The target is a DUF1947 domain-containing protein from the TACK group.

Target sequence: MSATMLKVKQRYFLRNKDIKLLLNKIKSMYPKIYEQIMMANDDAKIEYLSINDIGVYVLNNKPILIQMNDDKLYPTINVLNKIGECLPKIVVDQGAIPHIINGADVMAPGITGVIGDFKENSIVQIVEKTHNMVIAIGESIFSSEIIRNMKRGKVVKNIHHVNDKIWETLKQYFPNEYSK

Starting minibinder: QPEPTPEQQLRAMMAYIELVKFFKGLSDEATARILDESLAQARAEAGGMTTGEFLQRWLELVLERRAEELAAQ

Predicted structure:
Amino acid sequence: MSATMLKVKQRYFLRNKDIKLLLNKIKSMYPKIYEQIMMANDDAKIEYLSINDIGVYVLNNKPILIQMNDDKLYPTINVLNKIGECLPKIVVDQGAIPHIINGADVMAPGITGVIGDFKENSIVQIVEKTHNMVIAIGESIFSSEIIRNMKRGKVVKNIHHVNDKIWETLKQYFPNEYSK
Amino acid sequence: QPEPTPEQQLRAMMAYIELVKFFKGLSDEATARILDESLAQARAEAGGMTTGEFLQRWLELVLERRAEELAAQ
């Protein structure tokens, strides 16, 4: 059973001025994505897609960043799995995988590891322990110190996950980046 | 947070398996073999399981066999 995919409302290449502004933001926030952009082209062409209220930045036909309703920039799950990034990780057990891929938030009992030090409301990678795959991007509800000591309750909001509507829309428009 | 239905659980499992195949480079043939062998084992163990327990067991077996297959490469 297929869900209705989101439609692209706008699609255009960024002006050089806007590329430079984006690069300045990315350099400090996402240094590995920044390196990828600088290594990929002498003159990077970055495409912007608007999908409902979500923005997507695309480098060389590869979605790299998502701009959510809160105007925050998040790496795509594909970029995190392909090149990685310097972001904290919340490691979850196998039992959590179906819940998270269906949009569930991370609950304290499902956590098998907390990697990195962070404050509340930080961007984190939700990583399953068996293959070390990023399956979602989250926002911490508490600091890393508090989360390490919690035994129950919701600790990370699920912002974007494998198999959500954004994921399926990007897979439709960039199939070579999401499947063979 | 509600529990996923068995259908939702299966879709999530299949999406996750596709993700691992794409990024870890496991062949279509190996993926199909692992899915089939793990299913057969889960069926052999199934006495008294709910559908959700069965699907969770199947996922566990798939992950074990994929880890073994990738380690052998």

All structures and binding outcomes here are computed predictions, not measurements.

The first design makes the edit L19V on binder helix 1, where Leu19 sits against the target's Met133, Val162 and Trp167. As long as L19V is included, the binder is predicted to underperform the starting design, which stays the incumbent (the best so far). Valine still reaches all three residues, though a few contacts shift elsewhere. It is shorter than leucine and its beta branch is less comfortable in a helix, so it probably fills this hydrophobic patch less well.

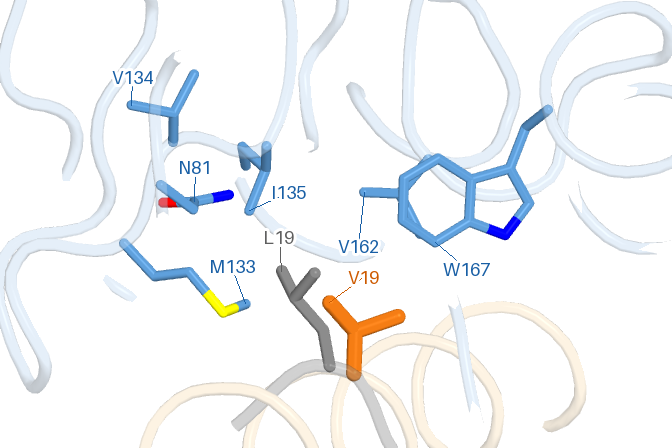
L19V near the target's Met133, Val162 and Trp167, with the old side chain in gray, the new one in orange and target residues in blue. Here and below, any dashes link polar atoms that lie close in one sampled model; the discussion ignores those that don't recur across predictions.

Q8R changes a helix 1 glutamine whose backbone hydrogen-bonds to the target's Asn102. Q8R vs. the incumbent, as modelled: equivalent, so Gln8 stays. Arginine keeps the backbone bond and adds both packing and a side-chain hydrogen bond to Asn102. Pinning down a long, flexible, well-solvated side chain may cost about as much as those contacts return.

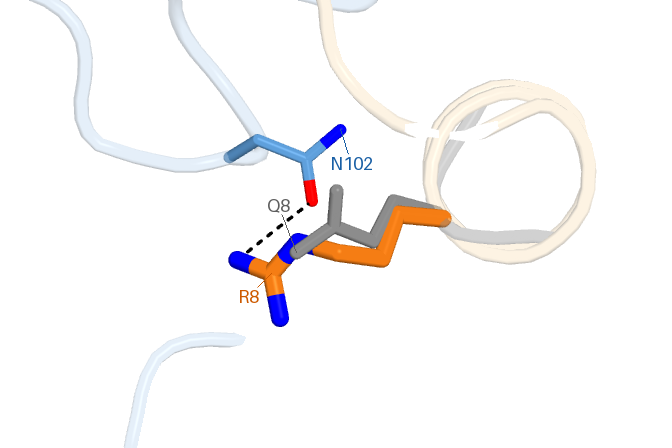
Q8R beside the target's Asn102.

One turn along, A12S replaces an alanine that rests on the target's Pro98 and Ile101. The edit weakens predicted binding and is dropped. Serine keeps both contacts and even hydrogen-bonds to the target's Asn102. The likely problem is that a hydroxyl must shed water to sit against two nonpolar residues, and serine also favors a helix less than alanine does.

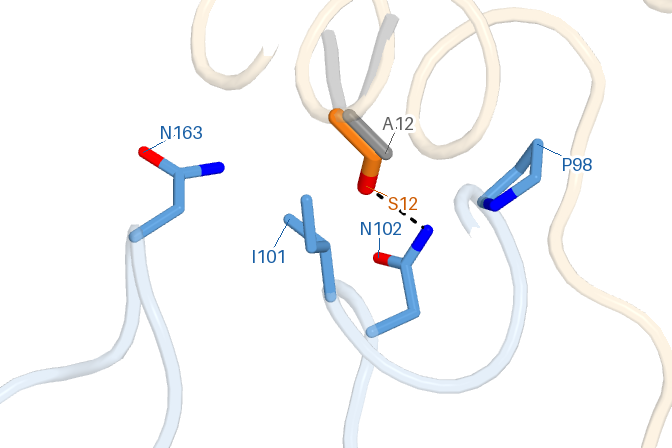
A12S with the target's Pro98, Ile101 and Asn102.

V20A shortens the helix 1 valine that leans on the target's His131. It likely makes this a much looser binder than the incumbent, so Val20 stays. The variant cannot be placed on the target with any confidence, which leaves no new contacts to interpret. One plausible reading is that valine's two extra methyl groups help seat the helix against the His131 loop.

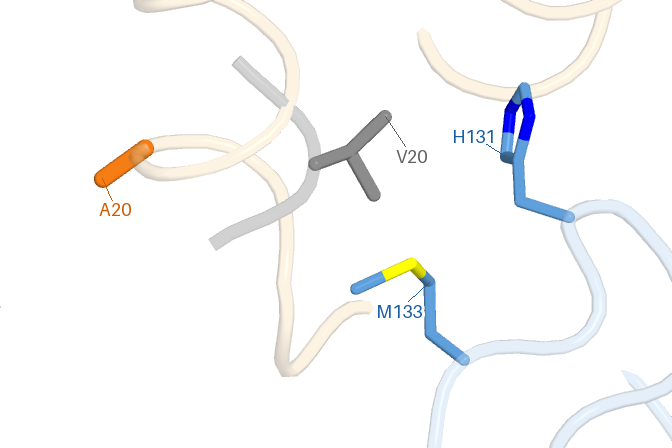
V20A overlaid on the incumbent's pose, near the target's His131 and Met133.

F23Y adds a hydroxyl to the helix 1 ring that lies against the target's Asn78, Asn81, Lys82 and Met133. The modelled grip on the target tightens, and this design becomes the incumbent. Tyr23 keeps the packing on the last three and hydrogen-bonds to both the side chain and the backbone of Asn78, while the binder's Lys24 loses its bond to the backbone of the target's His131. This site is largely polar, so it probably rewards a side chain with a hydrogen-bonding tip.

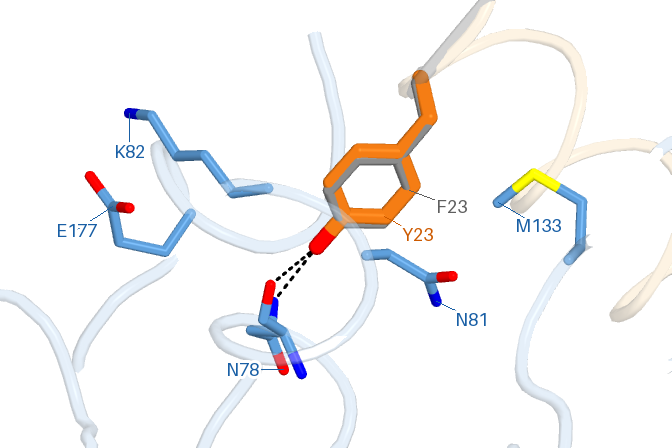
F23Y among the target's Asn78, Asn81, Lys82 and Met133.

Next door on helix 1, K24Y replaces a lysine that now contacts the target's Met133. After K24Y, the binder is expected to lose affinity relative to the incumbent, so Lys24 is retained. Tyrosine touches both Met133 and His131 on the target and bonds to the His131 backbone, while the binder's Tyr16 loses contact with the target's Ile101. The local contacts look richer and do not explain the loss, although the bulky ring might disturb how the helix sits.

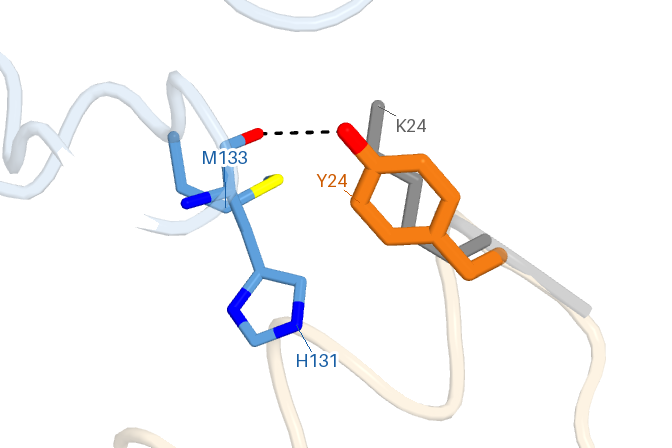
K24Y next to the target's His131 and Met133.

Over on helix 3, R66M swaps out an arginine that only grazes the target's His131. With R66M included, the binder is predicted to outbind the incumbent by a wide margin, and the edit is carried forward alongside F23Y. Methionine makes hardly any contact either, and the changes appear elsewhere. The binder's Pro4 picks up the target's Pro98, its Tyr16 picks up the target's Met133, and its Lys24 regains the bond to the His131 backbone. In exchange, binder Tyr23 loses its bond to the backbone of target Asn78, and binder Leu59 and Leu63 leave target Pro98 and Thr130, respectively. The benefit may come from removing arginine's charge or bulk near His131, but the contacts alone do not account for its size.

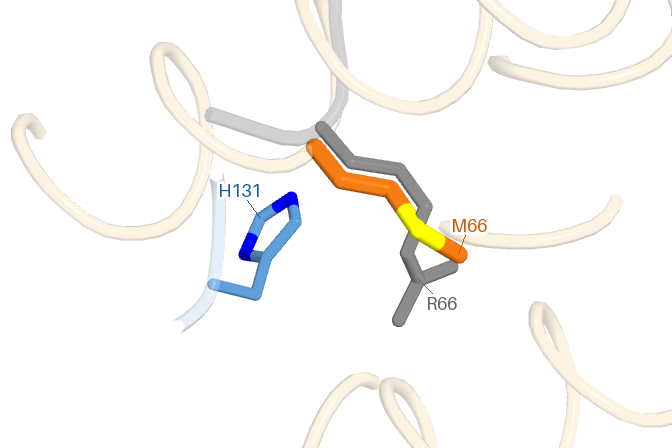
R66M near the target's His131.

A15Q lengthens a helix 1 alanine that touches the target's Asn163. Predicted binding vs. the new incumbent: equivalent, and the edit is not kept. Glutamine rests against the same asparagine without forming a hydrogen bond. There seems to be room here for a larger side chain, but little for the extra atoms to do.

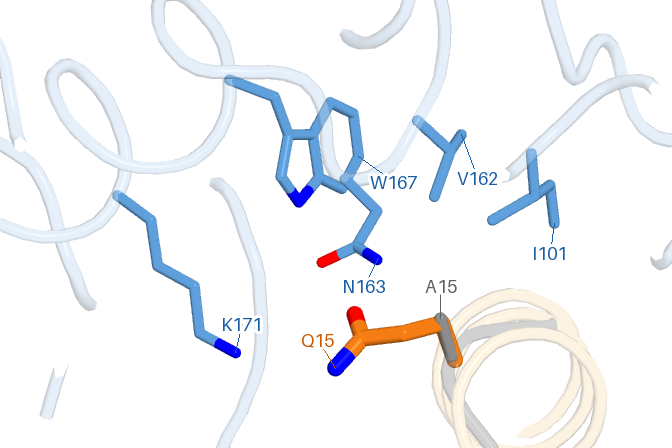
A15Q with the target's Asn163 and nearby Ile101, Val162, Trp167 and Lys171.

E60K reverses the charge of a helix 3 glutamate that just brushes the target's Gln94. It leaves computed binding essentially unchanged, so the incumbent stands. Lysine is equally peripheral, and a few contacts elsewhere rearrange to no net effect. Such indifference to a charge reversal suggests that this side chain mostly sees solvent.

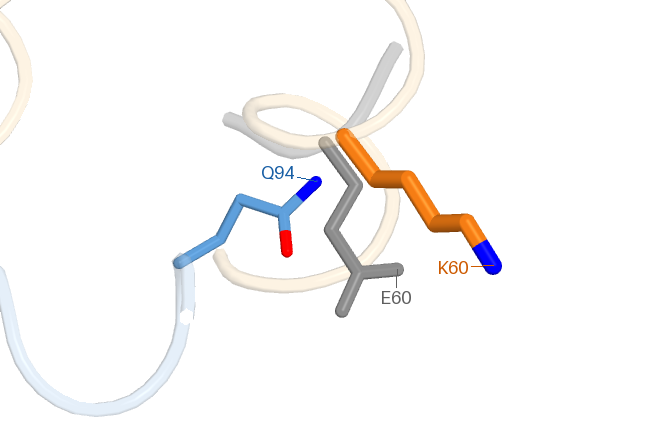
E60K beside the target's Gln94.

A15S returns to the helix 1 alanine facing the target's Asn163, this time adding a hydroxyl. It likely makes the binder neither tighter nor looser than the incumbent, and Ala15 stays. Serine hydrogen-bonds to Asn163, while the binder's Leu19 loses touch with the target's Val162. The new bond may simply replace one that the two polar groups could make with water.

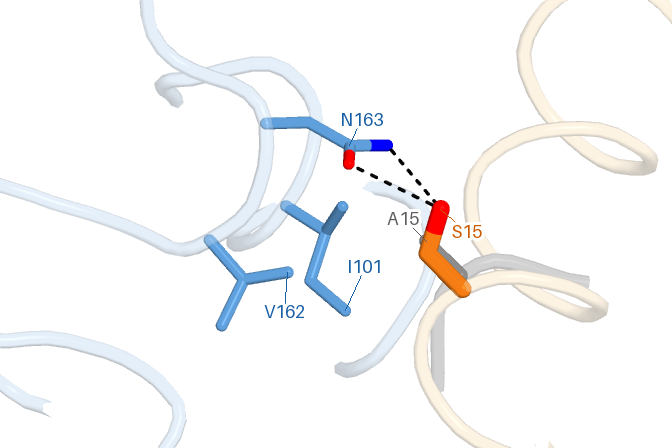
A15S near the target's Ile101, Val162 and Asn163.

R11I puts a branched hydrophobic residue on helix 1 in place of an arginine that contacts the target's Met1. The predicted grip neither tightens nor loosens, so the edit is left out. Isoleucine gives up Met1 and only skims the target's Asn163. Chain ends are often mobile, and the Met1 contact is probably worth little.

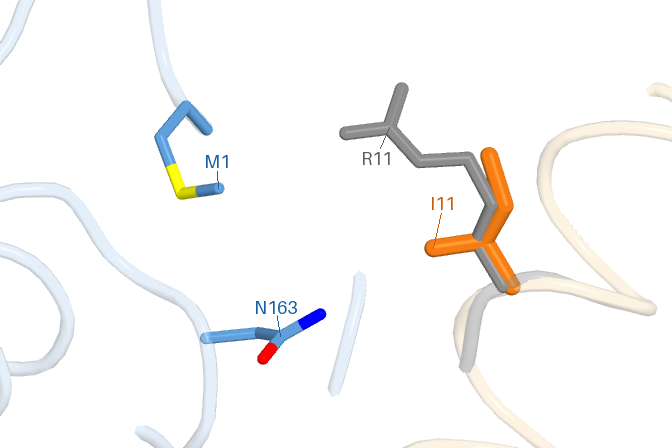
R11I with the target's Met1 and Asn163.

In the binder's N-terminal loop, P4Y replaces a proline lying against the target's Pro98 and His99. After P4Y, the binder shows parity with the incumbent in computed affinity, and Pro4 remains. Tyrosine holds both contacts and hydrogen-bonds to His99. The binder's Gln1 also gains a bond to that histidine, while its Glu3 loses one. The loop appears able to trade one set of contacts for another of similar value.

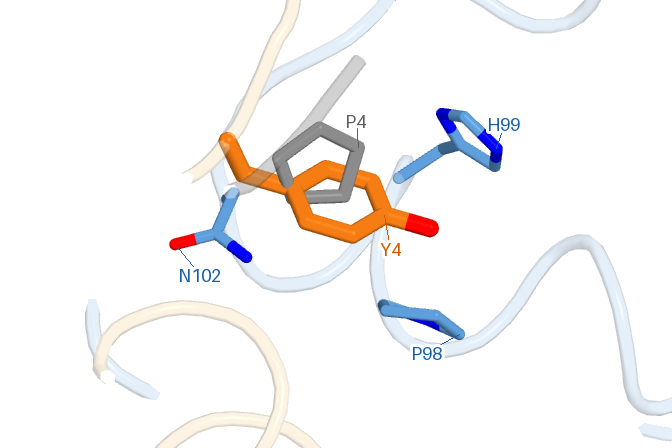
P4Y alongside the target's Pro98, His99 and Asn102.

M66A trims the helix 3 methionine, which has only marginal contact with the target's His131. With M66A in place, the binder is expected to track the incumbent closely, and Met66 is kept. Alanine is just as marginal, with small packing changes around binder residues 22 to 24. This is a useful control: if a methyl group does as well as methionine, the gain from R66M probably comes from losing arginine.

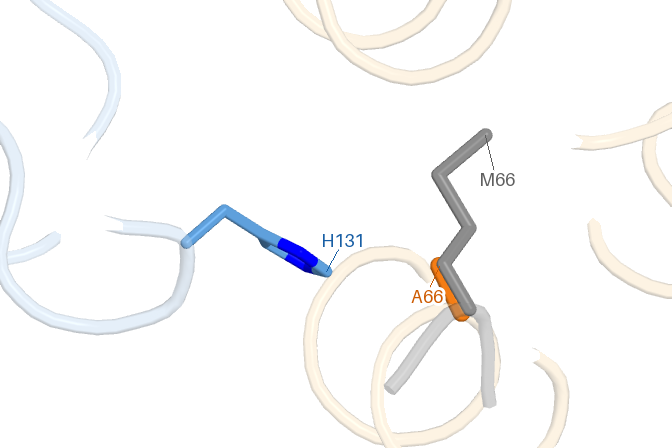
M66A near the target's His131.

E60N puts a neutral amide in place of the helix 3 glutamate at the fringe of the target's Gln94. E60N vs. the incumbent in predicted binding: equivalent, so nothing is carried forward. Asparagine makes fuller contact with Gln94, and the binder's Lys24 picks up the target's Met133. These additions presumably bury too little surface to matter.

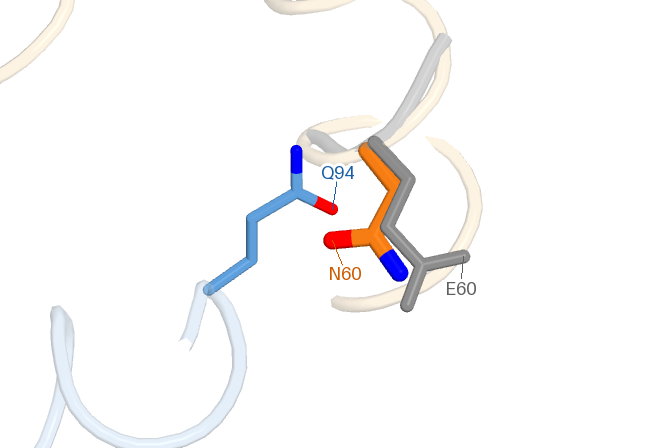
E60N next to the target's Gln94.

E60S gives the same position a small hydroxyl side chain, where glutamate scarcely reaches the target's Gln94. It leaves modelled binding about where it is, and Glu60 stays. Serine does form a hydrogen bond to Gln94. With glutamate, lysine, asparagine and serine all faring alike, an exposed polar contact here seems to offer little advantage over hydration.

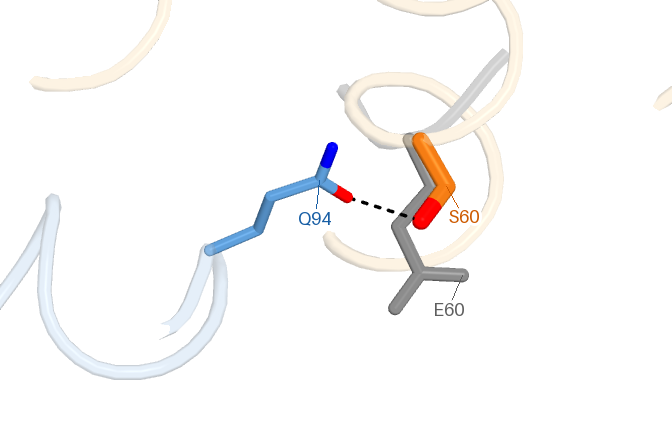
E60S with the target's Gln94.

Y23K replaces the helix 1 tyrosine that hydrogen-bonds to the target's Asn78 and lies against its Asn81, Lys82 and Met133. The result is predicted to be neither a tighter nor a looser binder, so Tyr23 is retained. Lysine keeps the Asn78 bond and the Met133 contact but gives up the other two. The ring therefore looks dispensable. What tyrosine and lysine share, and phenylalanine lacks, is a polar tip that can bond to Asn78.

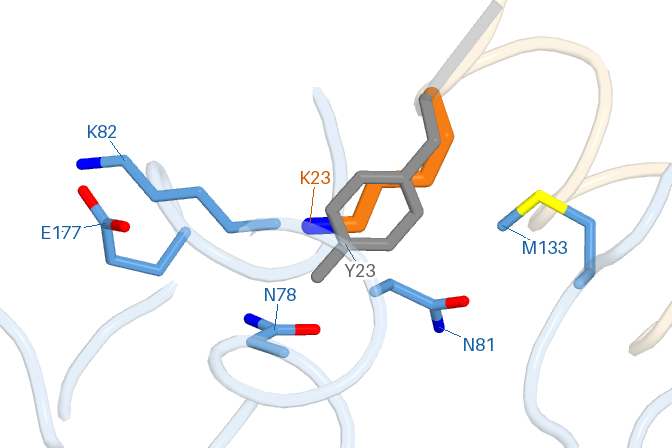
Y23K among the target's Asn78, Asn81, Lys82 and Met133.

L63T changes a helix 3 leucine that touches the target's Gln94 and His131 and bonds to the latter through its own backbone. The computed grip on the target holds about steady, and the edit is not adopted. Threonine keeps the Gln94 contact and the backbone bond, and its packing moves from His131 to the target's Thr130. A backbone bond needs no particular side chain, which may help explain the tolerance.

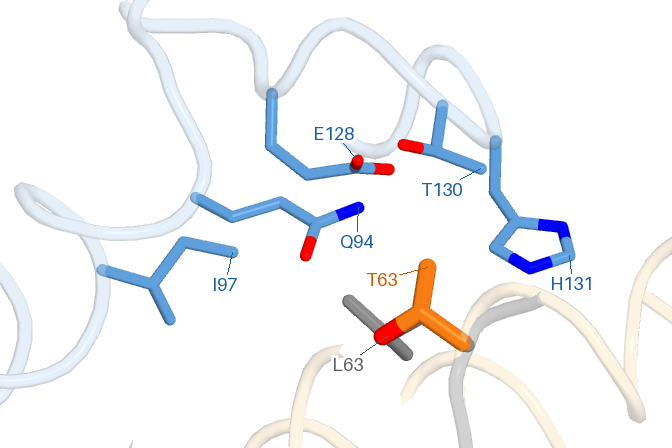
L63T near the target's Gln94, Thr130 and His131.

The best design overall is F23Y/R66M, which has a confidently modelled interface and is predicted to bind far better than the starting design.

Final sequence: QPEPTPEQQLRAMMAYIELVKFYKGLSDEATARILDESLAQARAEAGGMTTGEFLQRWLELVLERMAEELAAQ

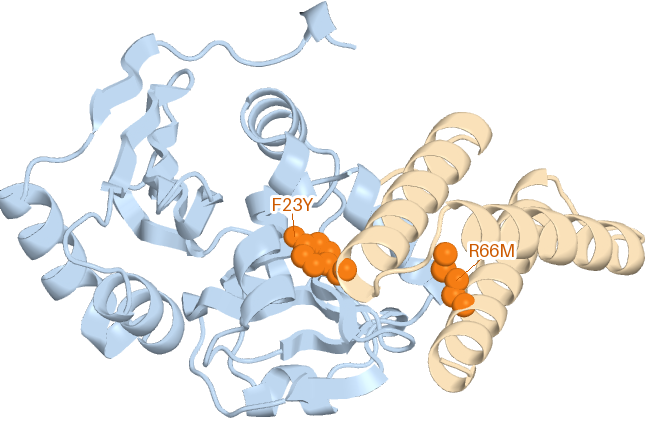
The whole F23Y/R66M complex, with the target in pale blue, the binder in pale orange and the two changed side chains as orange spheres.

For this target, the predictions favor a binder whose helix 1 presents a closely fitted nonpolar face. That means alanine at 12 against the target's Pro98 and Ile101, leucine at 19 against its Met133, Val162 and Trp167, and valine at 20 against its His131. At binder position 23 they favor a long side chain that can hydrogen-bond to the target's Asn78, with tyrosine and lysine doing about equally well. The binder's Tyr16 packs among hydrophobic target residues and bonds to the target's Glu128, and its Phe22 lies on the target's C-terminal end. Both look important, but neither is tested by an edit.

On helix 3, the predictions favor an uncharged residue such as methionine or alanine at 66, well ahead of arginine. They also argue against serine at 12, valine at 19, tyrosine at 24 and especially alanine at 20. Binder positions 4, 8, 11, 15, 60 and 63 tolerate the replacements tried, and the extra hydrogen bonds available at several of them bring no predicted gain in affinity.